# Designing a minibinder for a DUF302 domain-containing protein

The target is a DUF302 domain-containing protein from Methylovirgula sp. 4M-Z18.

Target sequence: MTREIAMPFDGVIDAVSDALATKGFEIIASIDVQALMKNRVGAVIKPHTVLFACNPHLVWRALQIEGKVGPLLPINVIVREKQGEYIEIAIADPVSNECDIDDIRLRNVATGVRRLLEEVLNQLCPEETPHT

Starting binder: SKVEKRIRRLKKEIISVLRNSGEILSEKDLNRLEDLLAELTEIKEKNGLKEKTDDDLPKYDATLIMSKDPKENKKIKKAMIKALQQ

Predicted starting complex, target first:
Amino acid sequence: MTREIAMPFDGVIDAVSDALATKGFEIIASIDVQALMKNRVGAVIKPHTVLFACNPHLVWRALQIEGKVGPLLPINVIVREKQGEYIEIAIADPVSNECDIDDIRLRNVATGVRRLLEEVLNQLCPEETPHT
Amino acid sequence: SKVEKRIRRLKKEIISVLRNSGEILSEKDLNRLEDLLAELTEIKEKNGLKEKTDDDLPKYDATLIMSKDPKENKKIKKAMIKALQQ
């Protein structure tokens, strides 16, 4: 699930975190990929951060159903600068990772999470006429 | 048909749980609701009746799981009932 937004990268990280929080998602870890590439490989790339999110209430519900949380923990959120001032926000789809979702109840929880994450993206990038 | 009758019965049972539950759903009410939603999902998928809007029901359930706001829950229950009566 992907959106592009025209705003400074530093502001996008805060906006993503705030929007996730409105739907009960917390950032539990992050990776600064730009720093990682510079420090490990000496490569220079544009700003690129991976956020690891979860909704603790929904994770707890998943544990009660199956004891497996794979599709719900972590939710990977990628924030990276593309060309110029455009920032890409990409959120992993918890339903498309189906390797451990045999239980329909757990799949329904994952579907609910996907719909909440779609609302997060819509808060950040409201649907409108396609950018020209 | 048999399938349509079962779907109508499941929808009525879900609506009954929503109407009889407290403003903050108990664990028992959430368990019953989620079992009924899973049964509704299964019968629709097996019979090729799944619609994209059916995914709104899991979203509303997820909100009820995490919610601590009785007024918001009342709105979510109304939205679920409306979706089921469509």
């Amino acid at each position: 699930m992907t959106r592009e937004i025209a705003m400074p990268f530093d502001g996008v990280i805060d906006a993503v975190s705030d929007a996730l929080a409105t739907k009960g998602f917390e950032i539990i870890a992050s990776i600064d990929v730009q720093a990682l590439m510079k420090n490990r490989v000496g490569a220079v790339i544009k700003p690129h951060t991976v956020l690891f999110a979860c909704n603790p209430h929904l994770v707890w519900r998943a544990l009660q159903i199956e004891g497996k949380v794979g599709p719900l923990l972590p939710i990977n959120v990628i924030v990276r600068e593309k060309q110029g001032e455009y920032i890409e926000i990409a959120i992993a789809d918890p339903v498309s990772n189906e390797c451990d979702i045999d239980d329909i109840r757990l799949r329904n929880v994952a579907t609910g999470v996907r719909r909440l994450l779609e609302e997060v993206l819509n808060q950040l990038c409201p649907e409108e006429t396609p950018h020209t | 048909s048999k399938v349509e009758k079962r779907i109508r019965r499941l929808k009525k049972e879900i609506i009954s749980v929503l109407r009889n539950s407290g403003e903050i759903l108990s664990e028992k009410d959430l368990n019953r609701l989620e079992d009924l939603l899973a049964e509704l999902t299964e019968i629709k998928e097996k019979n090729g009746l799944k619609e994209k809007t059916d995914d709104d029901l899991p979203k509303y359930d997820a909100t009820l799981i995490m919610s601590k706001d009785p007024k918001e829950n009342k709105k979510i229950k109304k939205a679920m009932i409306k979706a089921l009566q469509q």

Every structure and effect described here is predicted, and none rests on a binding measurement.

## Step 1: E34Q, P58F, I65T

Binder E34 forms a salt bridge with target R61, P58 rests against target N108 and T111, and I65 meets target H57, L58 and R61. Judged against the starting binder, these replacements confer improved predicted binding, and the variant becomes the parent sequence.

Q34 hydrogen-bonds to target R61 and reaches target I65 and R105. F58 keeps the proline's partners, while T65 loses target H57. Broader contact at position 34 may help, but no replacement is tested alone.

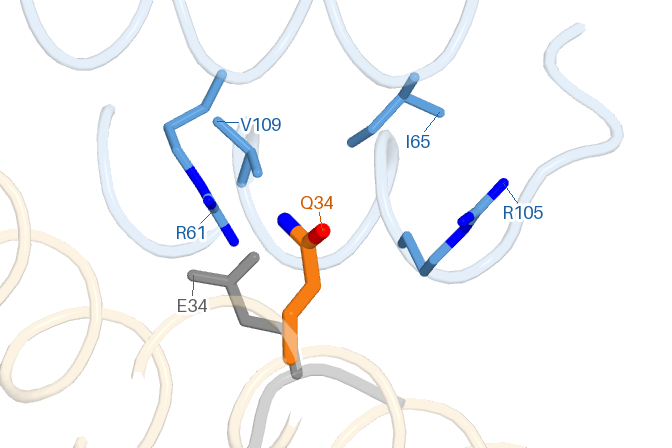
E34Q beside target R61, I65, R105 and V109, with the old side chain gray, the new one orange and target residues blue. Dashes in these pictures mark polar contacts in a single prediction; only those that persist from model to model count as bonds in the text.

## Step 2: E45W, D55E, T65H

Binder E45 pairs with target R107, D55 pairs with target R114, and T65 touches target L58 and R61. Predicted binding for the variant is weaker than for the parent sequence, which is retained.

E55 preserves the aspartate's contacts. W45 trades a salt bridge for packing against target I104 and R107, and H65 hydrogen-bonds to target R61 but leaves target L58. Losing the charge pair or the leucine contact could explain the decline.

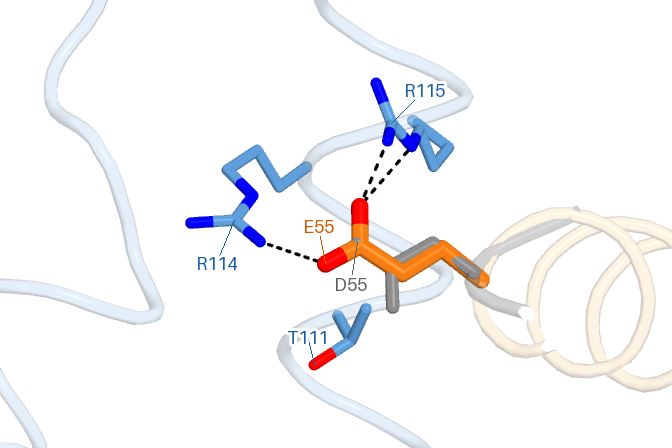
D55E beside target T111, R114 and R115.

## Step 3: E42Y

Binder E42 lies against target I104. Modelled with the target, E42Y shows a large loss in affinity and is discarded.

No reliable bound arrangement emerges. Tyrosine might seem a natural partner for isoleucine, and without contacts to inspect, the loss is unexplained.

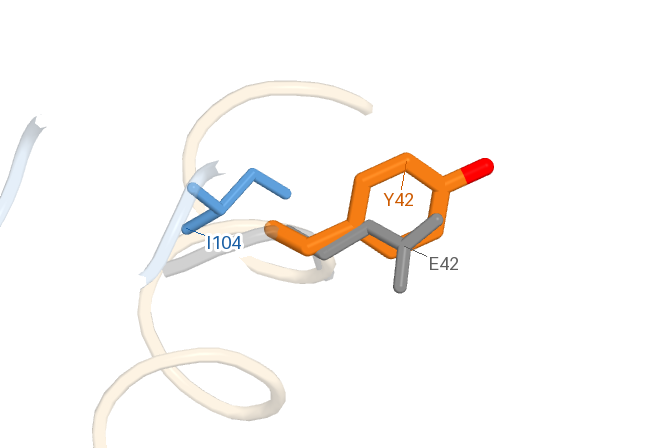
E42Y near target I104, superimposed on the parent's pose.

## Step 4: A38W

Binder A38, on helix 2, also touches target I104. Grafting A38W onto the parent sequence greatly loosens its predicted grip, so alanine stays.

The variant cannot be placed on the target with confidence. A methyl group probably fits here where a large indole ring cannot.

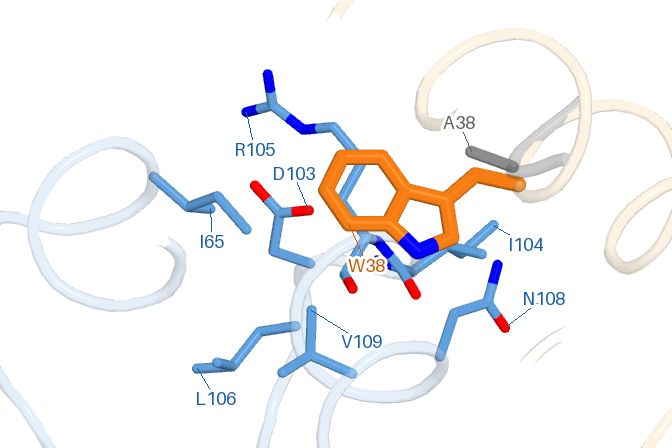
A38W near target I104, R105 and N108, overlaid on the parent's pose.

## Step 5: E27L, T41W, E42R

Binder E27 hydrogen-bonds to target Q64 and T41 to target N108, while T41 and E42 both contact target I104. Judged against the parent sequence, the replacements confer sharply diminished predicted binding and are dropped.

The binding mode is uncertain. Removing the polar partners of target Q64 and N108 may matter, as may adding arginine to face an arginine-rich surface.

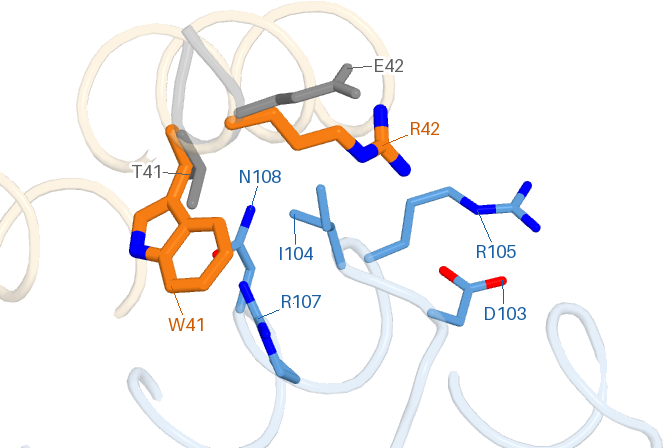
T41W and E42R near target I104, R107 and N108, shown in the parent's pose.

## Step 6: I14L, Q34D, F58V, T63E

Binder I14 has no stable target contact, and T63 only grazes target L116. Q34 meets target R61, I65 and R105, and F58 covers target N108 and T111. Computed binding strength is lower than for the parent sequence, which stands.

D34 forms a salt bridge with target R61 but loses the glutamine's other partners, perhaps because it is shorter. V58 keeps the same neighbors, and L14 remains off the interface. E63 touches target L116 but approaches the like-charged target E119. The individual effects cannot be separated.

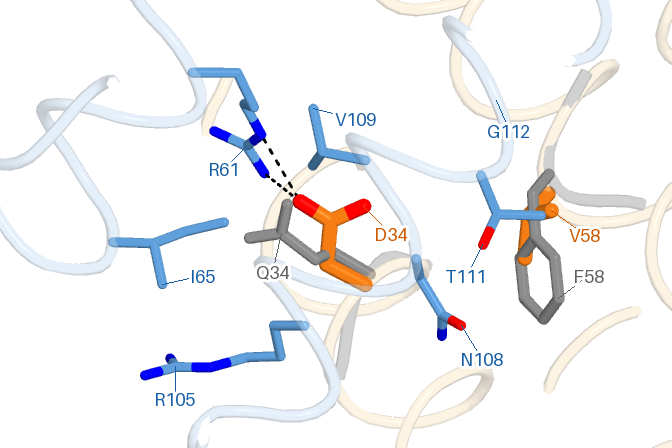
F58V and Q34D beside target R61, I65, R105, N108 and T111.

## Step 7: T41V

Binder T41 contacts target I104 and hydrogen-bonds to target N108. The T41V variant shows a predicted loss in affinity and is set aside.

Valine resembles threonine in shape and keeps the I104 contact, but it has no hydroxyl. The bond to N108 disappears, as does that between binder Q34 and target R61. This suggests that the hydroxyl contributes something shape alone cannot.

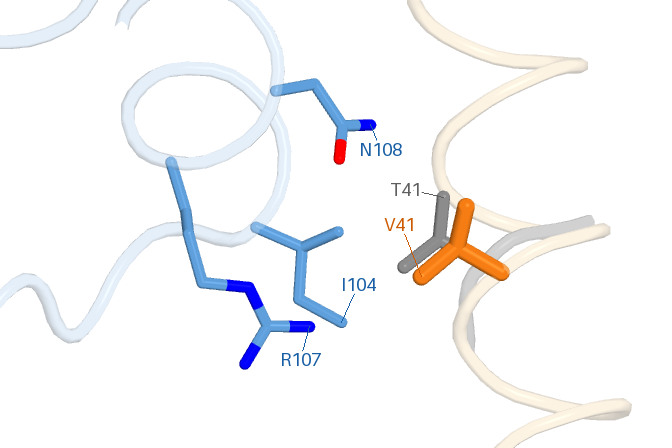
T41V beside target I104, R107 and N108.

## Step 8: A38V

Binder A38 presents its methyl group to target I104. Introducing A38V loosens the modelled grip, and the parent sequence is kept.

V38 touches target R105 as well, but the network around target R61 rearranges: binder N31 and Q34 lose their hydrogen bonds to it, while binder D61 and T65 gain polar contacts. Together with A38W, this suggests that added bulk disturbs how helix 2 sits.

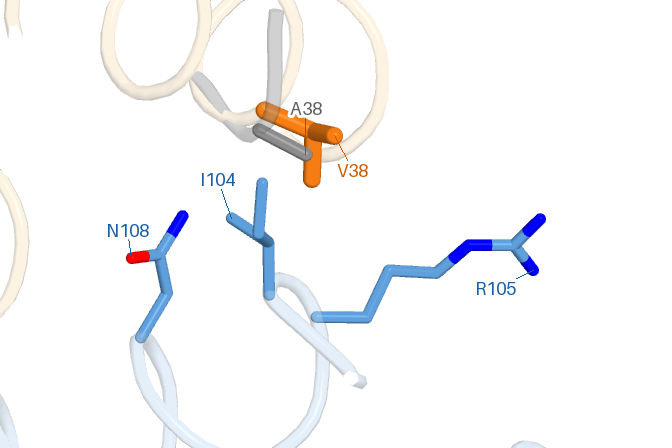
A38V beside target I104, R105 and N108.

## Step 9: K50Y

Binder K50 sits in a loop without lasting target contact. Judged against the parent sequence, K50Y confers improved predicted binding and is carried forward.

Y50 makes no steady contact either, although binder D35 gains a salt bridge with target R105. The benefit may be indirect, through loop conformation or reduced positive charge; the contacts do not settle it.

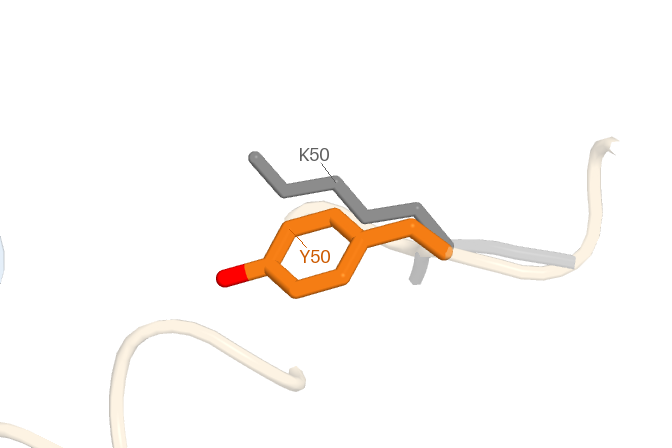
K50Y, with no target residue close enough to draw.

## Step 10: S21A, D61H, T63E, Q85E

Binder S21 and Q85 lie off the interface, D61 forms a salt bridge with target R61, and T63 brushes target L116. Predicted binding strength is higher than for the parent sequence, and all four replacements are adopted.

H61 rests against target R61, which now pairs with binder E27. A21 and E85 make no stable contact, and E63 lies near the negative target E119. The new E27 pairing may help, although the D35 salt bridge is lost and no single replacement can take credit.

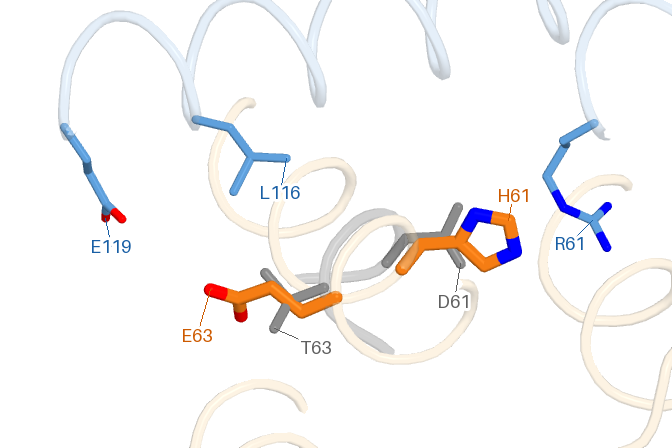
T63E and D61H beside target R61, L116 and E119.

## Step 11: L30K, E42F, K59P, A62G

Binder L30 skims target R61, E42 touches target I104, and A62 meets target L58. K59 lies along target R115 and L116 and pairs with target E119. The variant shows a large computed loss in affinity and is not kept.

No dependable complex is obtained. Proline and glycine both tend to destabilize helices, so helix 3 may suffer, and proline cannot replace the lysine's salt bridge. The other replacements may also contribute.

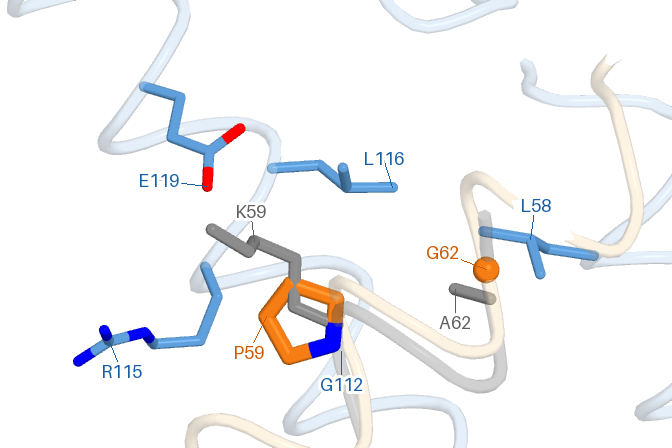
K59P and A62G beside target L58, R115, L116 and E119.

## Step 12: D29T

Binder D29, on helix 2, has no persistent target partner. Grafting D29T onto the parent sequence leaves its predicted grip essentially unchanged, and D29 is retained.

T29 likewise stays clear of the target, which probably explains the neutral result. Binder E63 gains contact with target L116, without evident benefit.

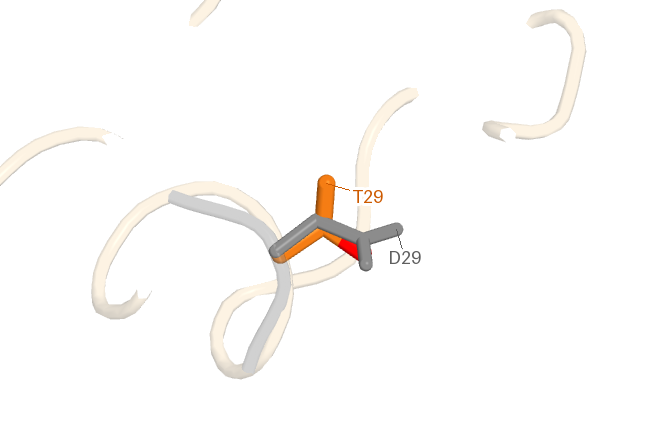
D29T, with no target residue near enough to show.

## Step 13: Q34Y

Binder Q34 hydrogen-bonds to target R61 and touches target I65 and R105. Judged against the parent sequence, Q34Y confers greatly diminished predicted binding, so glutamine remains.

Y34 contacts all these residues, reaches target V109 and hydrogen-bonds to the backbone of target R105. However, the hydrogen bond to target R61 is lost, as is binder H61's contact with that arginine. Disturbing this site may outweigh the extra packing, though the contacts hardly explain so large a loss.

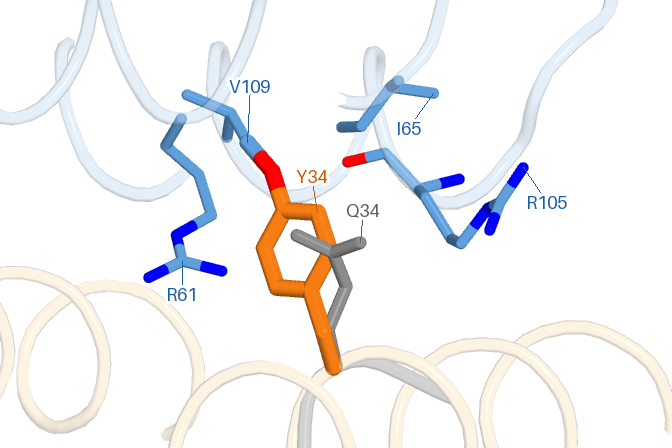
Q34Y beside target R61, I65, R105 and V109.

## Step 14: L30H, E45Y, D55S

Binder L30 lightly touches target R61. E45 pairs with target R107, and D55 pairs with target R114 while contacting target T111 and R115. Expected binding strength is far lower than for the parent sequence, which carries on unchanged.

The variant finds no convincing placement. Removing acidic partners from the target's arginines is a plausible cause, consistent with step 2, but the effect is not isolated.

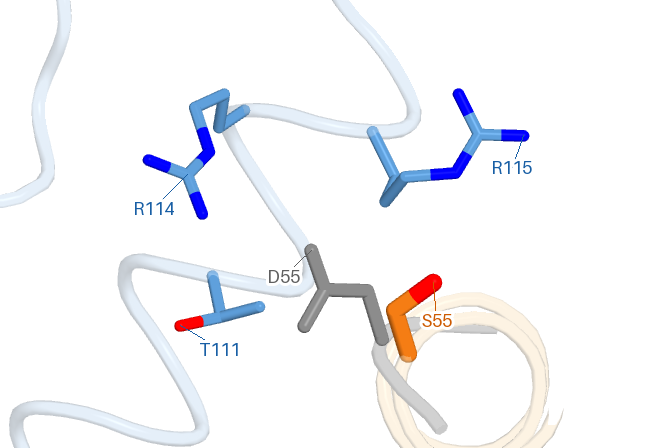
D55S near target T111, R114 and R115, superimposed on the parent's pose.

## Step 15: E42W, D56E, F58P, H61E

Binder E42 touches target I104, D56 pairs with target R115, F58 covers target N108 and T111, and H61 meets target R61. The variant shows essentially no change in predicted affinity and is not adopted.

W42 and P58 keep their predecessors' partners. E56 preserves the salt bridge but nears target E119, and E61 only grazes target N108. Gains and losses may cancel. Since tryptophan is accommodated here, size alone seems unlikely to explain the E42Y result.

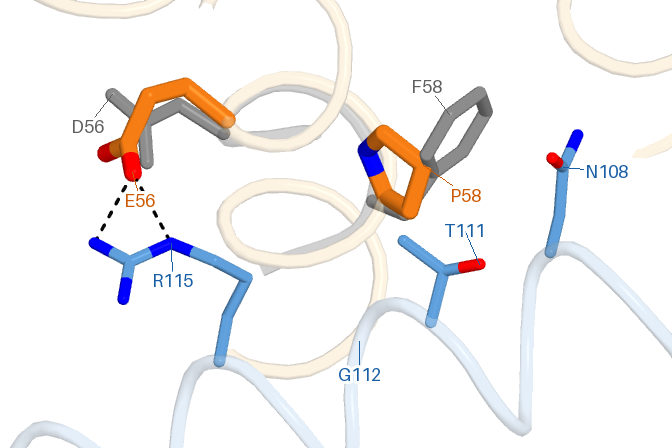
F58P and D56E beside target N108, T111, G112 and R115.

## Step 16: Q34A, F58Q, A62R

Binder Q34 engages target R61, I65 and R105, F58 lies over target N108 and T111, and A62 touches target L58. Grafting these replacements onto the parent sequence greatly loosens its predicted grip, and they are discarded.

No trustworthy bound structure results. Alanine cannot supply the glutamine's hydrogen bond, and a long, charged arginine may fit poorly against target L58, but either explanation is tentative.

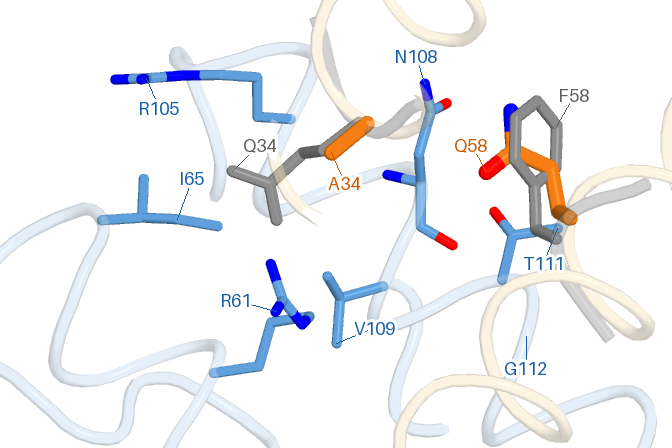
Q34A and F58Q near target R61, I65, R105, N108 and T111, overlaid on the parent's pose.

## What the target favors

The best design comes from step 10 and carries S21A, E34Q, K50Y, P58F, D61H, T63E, I65T and Q85E. Its interface is modelled with confidence, and its predicted binding far exceeds that of the starting binder.

Final sequence: SKVEKRIRRLKKEIISVLRNAGEILSEKDLNRLQDLLAELTEIKEKNGLYEKTDDDLFKYHAELTMSKDPKENKKIKKAMIKALEQ

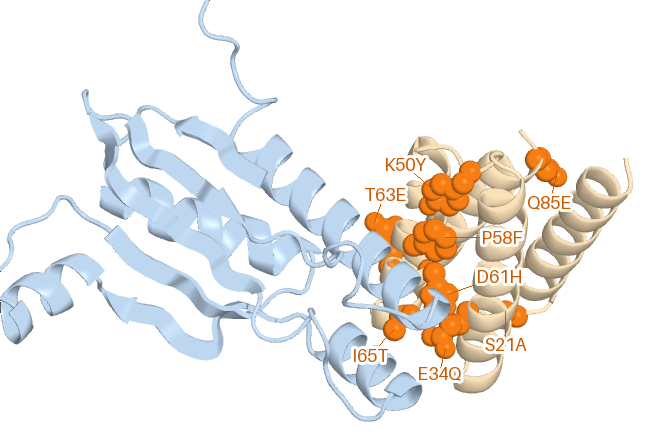
The final complex, with the target pale blue, the binder pale orange and side chains that differ from the start as orange spheres.

The predictions favor binder helices 2 and 3 presenting acidic groups to the target's arginines: E27 to R61, E45 to R107, D55 to R114 and D56 to R115. Binder K59 supplies the opposite charge for target E119. These pairings are seen in the models, but none is tested by a single replacement.

The clearest predicted preferences lie on helix 2: a small alanine at 38 against target I104, a hydroxyl-bearing threonine at 41 for target N108, and glutamine rather than tyrosine at 34, joining binder N31 in hydrogen bonding to target R61. On helix 3, binder F58 covers target N108 and T111, though its ring may be dispensable, while A62, T65 and M66 cover the patch formed by target H57, L58 and L116.

The predictions argue against bulk at binder position 38, tyrosine at 34 or 42 and, less directly, removing charge pairs or replacing A62. Extra contacts are not reliably favorable when they come at the cost of the hydrogen bonds around target R61.